# Side-chain substitutions in a minibinder against halocyanin

The target is halocyanin from Halorubrum sp. DM2.

Target sequence: MDDLETLPADDYPLVGRWLDTDEVGGADDTFNGTIVDARGLDNPEITVGAEGNGGPVAFDPSAVIISPETVVKWVWTAHGHHNVVSDPNAQLGESNRAFSSGEIVERENNLHTEVFDEAGTVLYQCEPHLDLGMKGALVVDSQA

Starting binder sequence: MKKYKLRIRNIFGEETIQILDENGKPLIIVRRLEEEKKYTVVLNPDVTFLTEEEFEEIASQLPELGPDEEIEITEEEYEELVKLIEEIENR

This is the structural model for those sequences.
């Protein structure tokens, strides 16, 4: 993930509105105005419990763009109790896909996967750490 | 003399109780996870899972607030909450 190109988030305003403001939850201090371009990857991985927001309470990368039909993997560190939840009712009223990893767990190498087929933006959070800024955004590109 | 703020946030019909430092940094977050009937308290960044009785025990230490109200609490009130949360963690 660290060697990938990035895009400015300006073309996907929901990403900045979710990550870079405290409109819902805290602003994510790991977000730098860019989206990591993972459209060339078969199974991009997002770290759950990366350093950020004053502790091991971030998703890394916080903003990613993928191709449709990509399997995304969320992988937990050893640090902190976390889950991964996309719930439009608890967010900006926006999210292309609702999902939940379930229980809030502290388990190194715990794994949650999702497949995303429909173009759009997916907003997600760690439920207990939302107010600290533990939020993420995933853009599913319209081009197959 | 340190000052702390207490507020309730309502996000899409769910309430959280937040205690903030003077710069607005969340120090304590109390939340009910409605679907699972589970309660958590975050003593930033550590999560403690609560029984309903433990949630009520913490809530009883807090003044009553209306929605979107923010009040100041004393350093003593804050420290007593931290001690209670740490005690619950060790039960």
């Amino acid at each position: 993930m660290d060697d990938l190109e990035t895009l400015p988030a300006d073309d996907y305003p929901l990403v900045g509105r979710w990550l870079d403001t405290d409109e819902v939850g805290g602003a994510d201090d790991t977000f730098n105005g860019t989206i990591v371009d993972a459209r060339g990857l078969d199974n991009p991985e997002i770290t759950v419990g990366a350093e950020g927001n004053g502790g091991p309470v971030a998703f890394d990368p916080s903003a990613v763009i993928i191709s449709p039909e990509t399997v995304v993997k969320w992988v937990w560190t050893a640090h902190g109790h976390h889950n991964v939840v996309s719930d439009p009712n608890a967010q900006l009223g926006e999210s292309n896909r609702a999902f939940s990893s379930g229980e809030i767990v502290e388990r190194e190498n715990n794994l949650h996967t999702e497949v995303f087929d429909e173009a759009g933006t997916v907003l997600y959070q760690c439920e207990p750490h939302l107010d600290l800024g533990m939020k993420g955004a995933l853009v599913v590109d319209s081009q197959a | 003399m340190k000052k702390y703020k207490l507020r309730i946030r309502n996000i899409f019909g769910e309430e959280t109780i937040q205690i903030l430092d003077e710069n607005g940094k969340p120090l304590i977050i109390v939340r009910r996870l409605e679907e699972e009937k589970k309660y958590t308290v975050v003593l930033n960044p550590d999560v403690t899972f609560l029984t309903e009785e433990e949630f009520e025990e913490i809530a009883s230490q807090l003044p009553e607030l209306g929605p979107d109200e923010e009040i100041e609490i004393t350093e003593e009130e804050y420290e007593e909450l931290v001690k209670l949360i740490e005690e619950i963690e060790n039960r």

All structures and effects described here are computed predictions, and none has been confirmed by experiment.

## The binder's loops and fifth strand

The first design applies F12Y/K38M/N44I to the starting binder, which serves as the baseline, the best design so far. Binder Phe12 lies against target Asn89 and Ala90, Lys38 grazes target Glu103, and Asn44 rests on target Leu132. The combination is predicted to impair binding severely. Tyr12 adds hydrogen bonds to the backbone of target Gln91 and Leu92, Ile44 stays on Leu132, and Met38 has no lasting contact. These contacts do not explain the loss.

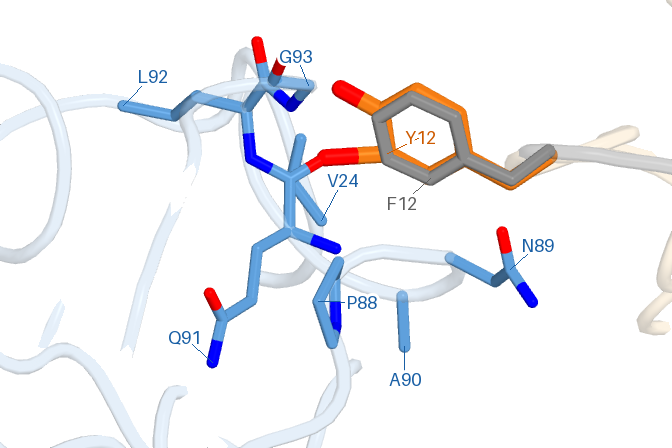
F12Y near target Asn89 to Gly93, with the old side chain in gray, the new one in orange and target residues in blue. Dashes in these pictures mark polar contacts in a single prediction; the description keeps to bonds found in a majority of the models.

P45G alters a loop proline whose backbone hydrogen-bonds to target His129. This design is inferior by the score. Gly45 keeps the bond, but neighboring Asn44 leaves target Leu132, possibly because glycine loosens the loop.

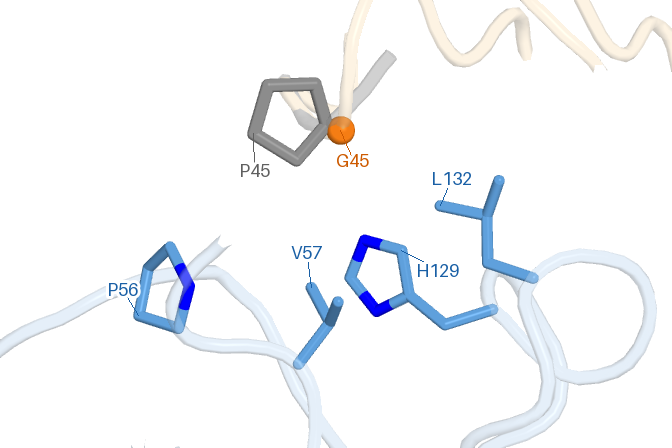
P45G with target Pro56, Val57, His129 and Leu132.

F49W enlarges a fifth-strand ring that sits against target His81 and Ile104. Predicted binding is essentially unchanged. Trp49 touches only Ile104, while gains elsewhere, including a hydrogen bond from binder Glu35 to target Ser100, may compensate. Phe49 is retained.

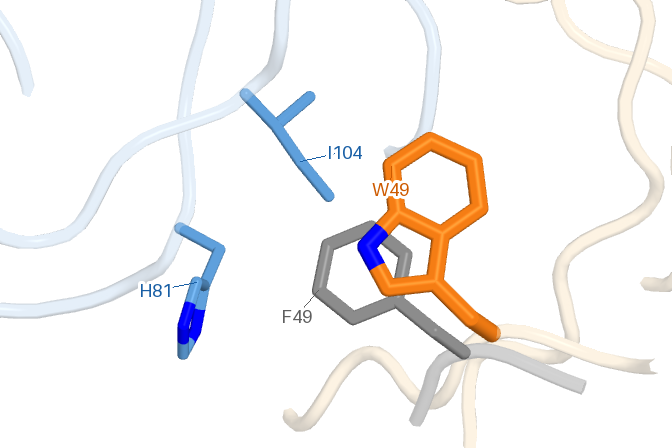
F49W beside target His81 and Ile104.

## The first strand and the hydrophobic contacts

In I11F/F12T/I29S, the residues replaced are Ile11, against target Leu130; Phe12, against target Asn89 and Ala90; and Ile29, against target Asp131 and Leu132. The design is predicted to bind far more weakly. Phe11 shifts to target Val24 and Gly25, Thr12 reaches only Ala90, and Ser29 hydrogen-bonds to Asp131 but leaves Leu132. Lost hydrophobic cover on both target leucines is a plausible cause.

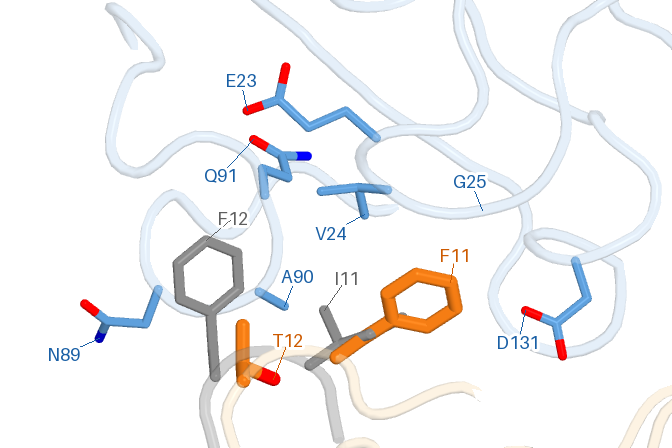
I11F/F12T among target residues including Val24, Gly25, Asn89 and Ala90.

R9G removes a first-strand side chain that only brushes target Asp22 and Glu23. It is expected to hurt greatly, and the binder can no longer be placed reliably on the target. Glycine may destabilize the strand, or the arginine's charge may matter more near these acidic residues than its faint contact suggests.

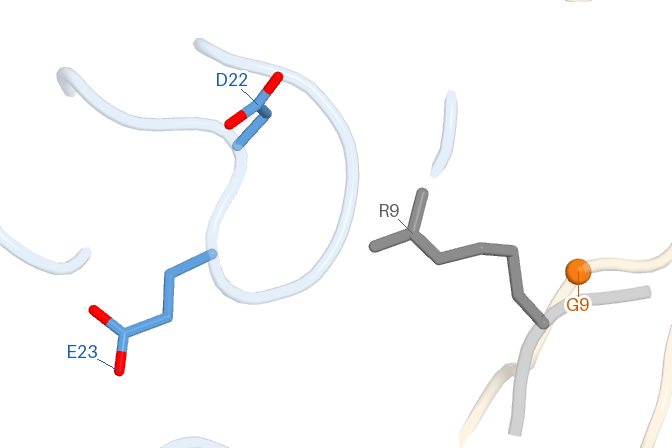
R9G near target Asp22 and Glu23.

F12I/V47Q/F49L changes Phe12, at target Asn89 and Ala90, along with Val47, at target His81 and Pro128, and Phe49, at target His81 and Ile104. The result is far inferior by the score, with no dependable model of the complex. A polar glutamine and the loss of a ring may both weaken the nonpolar cover around His81, although their effects cannot be separated from that of Ile12.

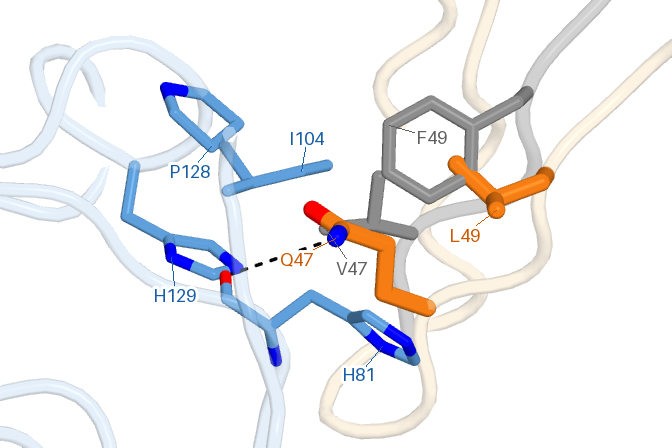
V47Q/F49L with target His81, Ile104, Pro128 and His129.

The next design is P26V/R31I/V42E. Binder Pro26 contacts target Leu132, Arg31 skims target Glu127, and Val42 sits against target Pro128 and His129. Predicted binding is much weaker, and the arrangement of the chains becomes uncertain. Glu42 is a reasonable suspect, since it would bring negative charge into a snug contact near target Glu127 and Asp131 just as a positive residue is removed.

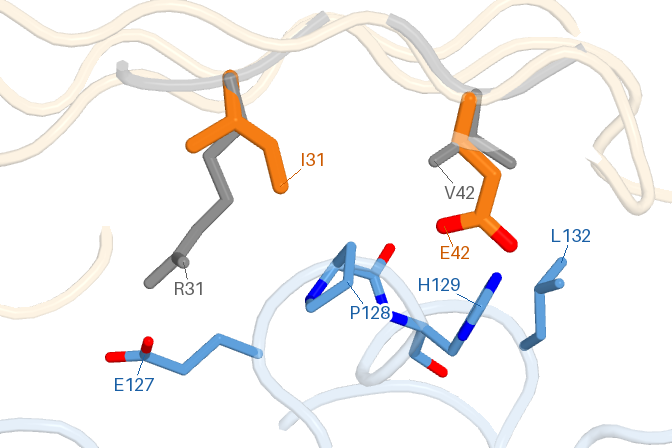
V42E/R31I, laid onto the earlier design's pose, with target Glu127, Pro128, His129 and Leu132.

I11Y/F12L/V42I replaces the binder residues that meet target Leu130 (Ile11), Asn89 and Ala90 (Phe12), and Pro128 and His129 (Val42). These substitutions are expected to hurt substantially, and no trustworthy binding mode emerges. As with Phe11 earlier, an aromatic residue at position 11 accompanies a large loss, which hints at a poor fit without isolating it.

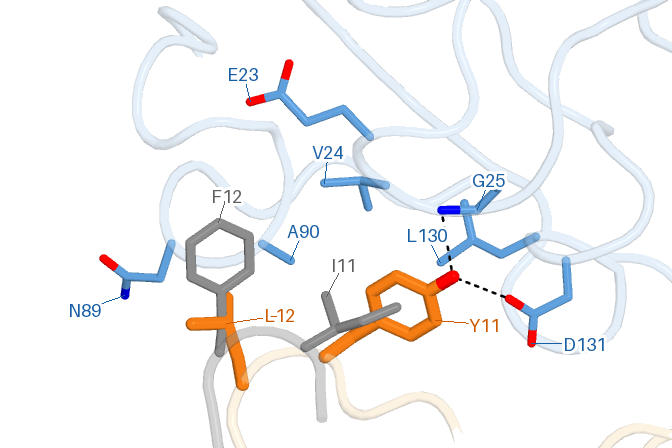
I11Y/F12L among target residues including Val24, Asn89, Ala90 and Leu130.

F12M alone exchanges the ring beside target Asn89 and Ala90 for a flexible chain. The design is level with the baseline by the score and is not adopted. Met12 keeps only the Ala90 contact, which suggests that neither the ring nor its contact with Asn89 is essential.

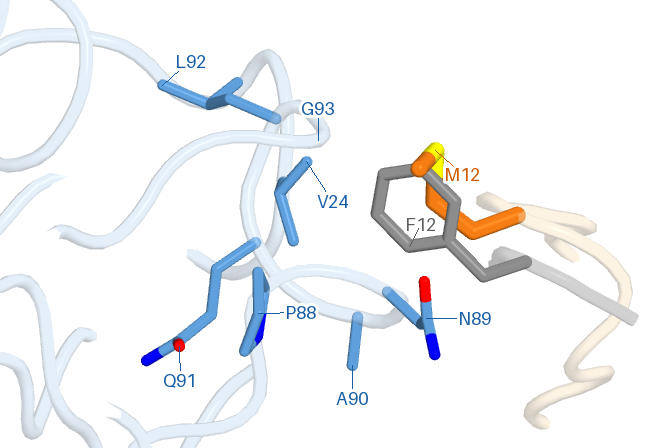
F12M with target Val24 and the stretch from Pro88 to Gly93.

## The surface around target Glu127

R31K modifies the third-strand arginine that makes only glancing contact with target Glu127. It is predicted to improve binding and becomes the new baseline. Lys31 donates a hydrogen bond to the Glu127 backbone and forms a salt bridge with target Asp131. Because the charge is unchanged, the gain probably comes from geometry: the compact amino group seems to fit between these partners better than arginine's broad guanidinium group.

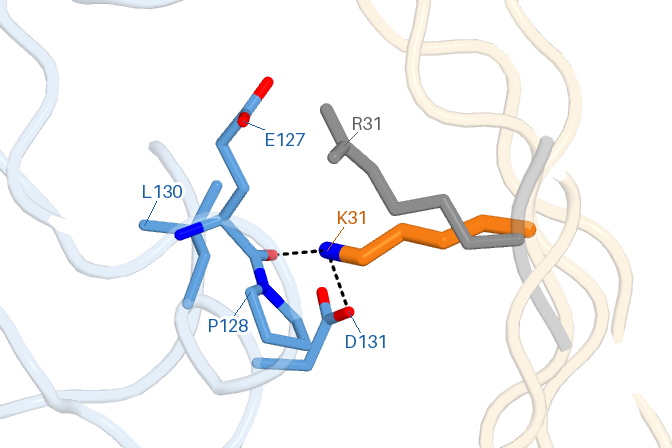
R31K with target Glu127, Pro128, Leu130 and Asp131.

L33I follows on the same strand, where Leu33 touches target Ile104 in the current baseline. This design is predicted to bind more tightly and is carried forward. Ile33 keeps that contact and extends to target Glu127 and Pro128, while binder Glu35 hydrogen-bonds to target Ser100 despite nearing the like charge of Glu127. Branching close to the backbone favors strand conformations and may present the side chain better.

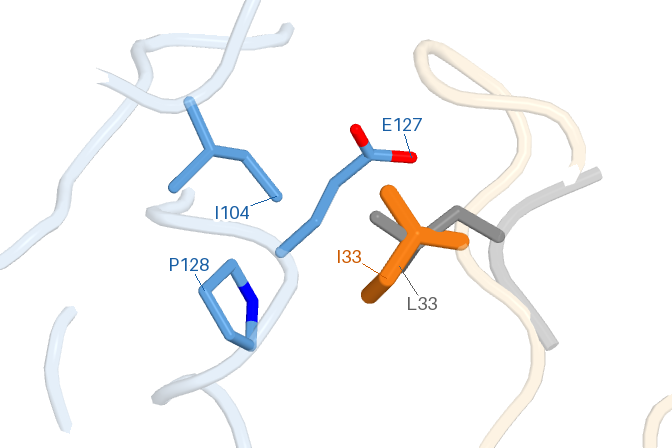
L33I with target Ile104, Glu127 and Pro128.

F12L/E14N/I17Y combines a change to Phe12, still at target Asn89 and Ala90, with changes to second-strand residues that have no persistent target contact. The design is superior by the score, and all three substitutions join the baseline. Leu12 nestles among target Val24, Ala90, Gln125 and Leu130, Asn14 grazes target Glu127, and Tyr17 stays clear of the target. Binder Ile29 leaves target Leu132, and Ile33 retains only Glu127.

A better hydrophobic fit at position 12 and the removal of a negative charge near Glu127 could both contribute, but neither is isolated. Leu12 also appeared in I11Y/F12L/V42I, so that loss more likely arose from the accompanying substitutions or the earlier baseline.

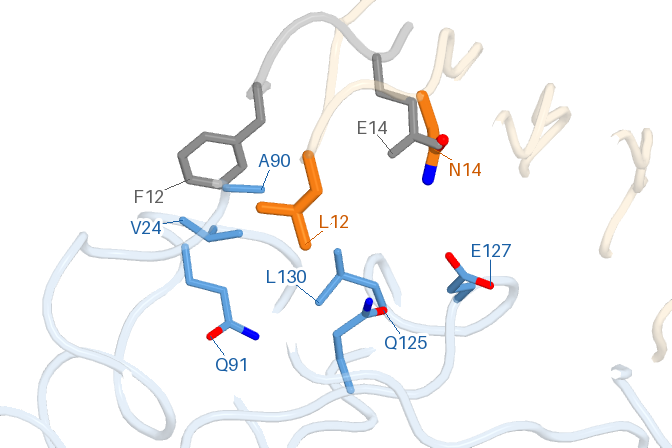
F12L/E14N, with the old binder laid onto the new pose, near target Val24, Ala90, Gln125, Glu127 and Leu130.

E35D shortens a loop residue that by now has no stable contact with the target. It is expected neither to help nor to hurt, and Glu35 stays. Asp35 is equally detached and carries the same charge, which probably explains the indifference.

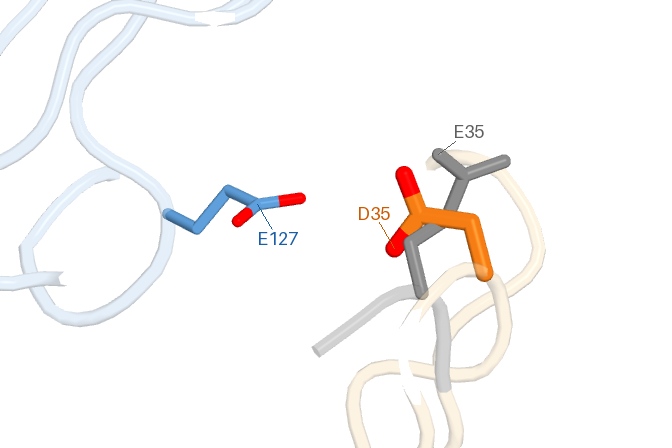
E35D with target Glu127.

K31V/I33N/E36L replaces Lys31, bonded to target Glu127 and Asp131; Ile33, resting on Glu127; and Glu36, whose negative charge lies close to that same glutamate. The design is predicted to bind much more weakly. None of the new residues holds a target contact, and binder Val42 loses target His129. Any relief of repulsion at position 36 is apparently outweighed by the loss of the third strand's interactions.

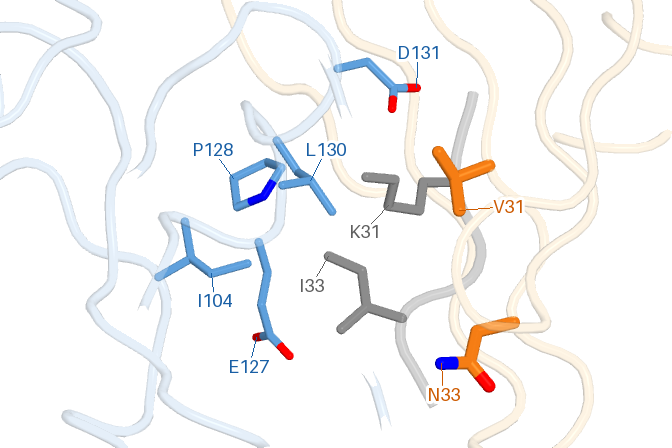
K31V/I33N with target Ile104, Glu127, Pro128, Leu130 and Asp131.

## Target Leu132 and the rim of the site

V41T/P45G/A59L alters Pro45, whose backbone bonds to target His129, together with Val41 and the helical Ala59, neither of which engages the target. Predicted binding is about the same, so the baseline stands. Thr41 and Leu59 remain uninvolved, and Gly45 again keeps its bond while Asn44 leaves target Leu132. Here, however, binder Ile29 regains Leu132 and Ile33 regains target Pro128, which may offset the cost seen with P45G alone.

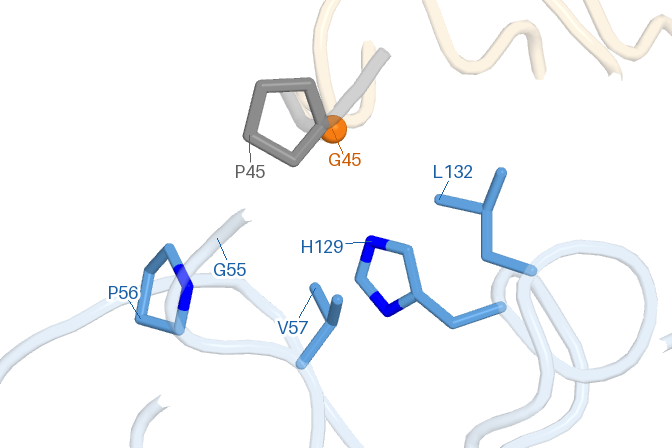
P45G with target Gly55, Pro56, Val57, His129 and Leu132.

I29Y places an aromatic residue where the third-strand isoleucine lies against target Asp131. It is predicted to impair binding drastically and leaves the binder's position unresolved. The ring may be too bulky for this space and could disturb the adjacent salt bridge from binder Lys31.

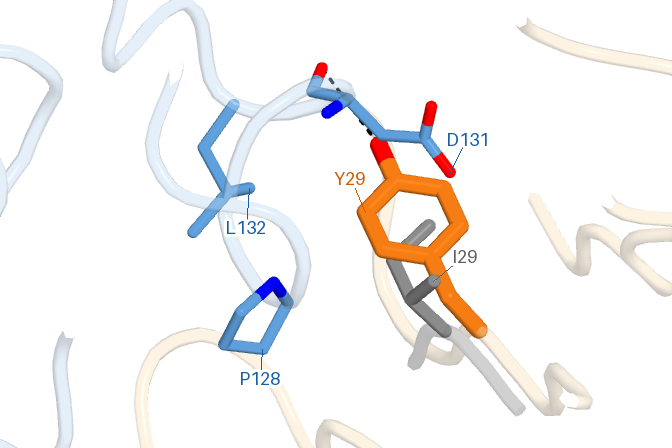
I29Y with target Pro128, Asp131 and Leu132.

E36H removes the loop's negative charge near target Glu127. The design is comparable to the baseline by the score and is set aside. His36 makes no consistent contact, and binder Leu12 loses target Ala90. The repulsion was probably mild, as is common at a solvent-exposed edge.

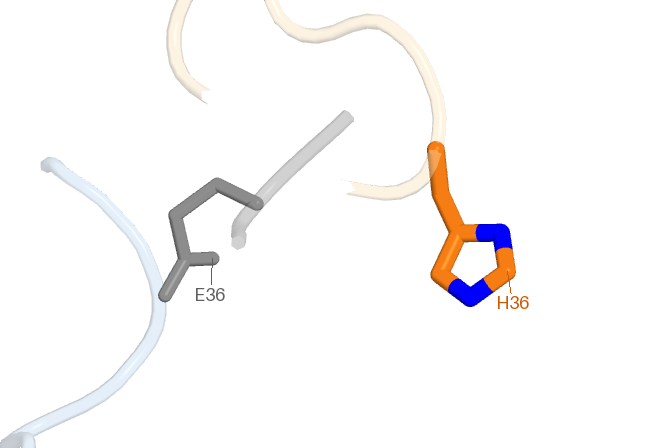
E36H, with the old binder laid onto the new pose and no target residue close enough to be drawn.

P26L replaces the loop proline that rests on target Leu132. It leaves predicted binding virtually unaltered, and Pro26 is kept. Leu26 touches both Leu132 and target Asp131, and binder Ile29 returns to Leu132, so additional contact at this rim does not necessarily bring a gain.

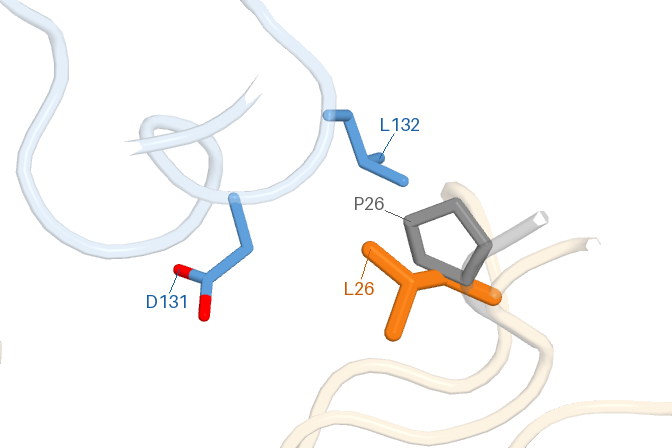
P26L beside target Asp131 and Leu132.

## The interface as a whole

The best design carries F12L/E14N/I17Y/R31K/L33I. It is far superior to the starting binder by the score, and its interface is modelled with confidence.

Final binder sequence: MKKYKLRIRNILGNETYQILDENGKPLIIVKRIEEEKKYTVVLNPDVTFLTEEEFEEIASQLPELGPDEEIEITEEEYEELVKLIEEIENR

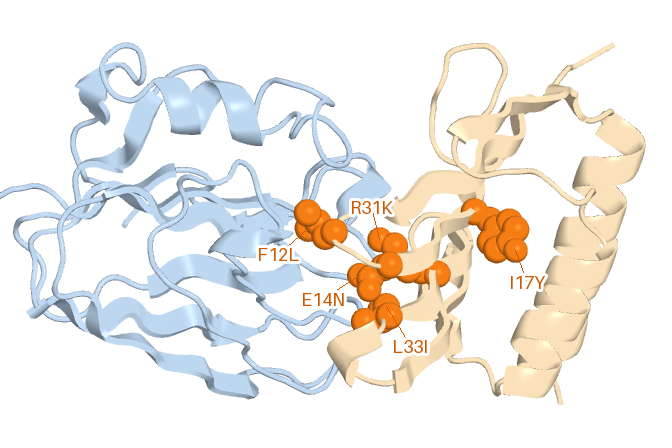
The whole final complex, with the target in pale blue, the binder in pale orange and the side chains that differ from the start as orange spheres.

The predictions favor a binder that surrounds target Glu127 to Leu132 with modestly sized nonpolar residues and well-placed polar groups. The clearest preferences are lysine at binder position 31, linking the Glu127 backbone to Asp131, and isoleucine at 33, against Glu127. Binder Gln18 also hydrogen-bonds to Asp131, and the Pro45 backbone to target His129.

The nonpolar contacts come from binder Ile11 and Leu12 around target Leu130, Pro26 on target Leu132, Ile29 on target Asp131, Val42 and Val47 over target Pro128 and His129, and Phe49 against target His81 and Ile104. Tryptophan is tolerated at 49 and leucine at 26, while the changes tried at 35 and 36 offer no gain.

The predictions argue against glycine at binder position 9 and tyrosine at 29, and, depending on context, glycine at 45. Aromatic residues at 11, polar or charged replacements at 29, 33, 42 and 47, and loss of the positive charge at 31 also look unfavorable, although that evidence comes only from combined substitutions.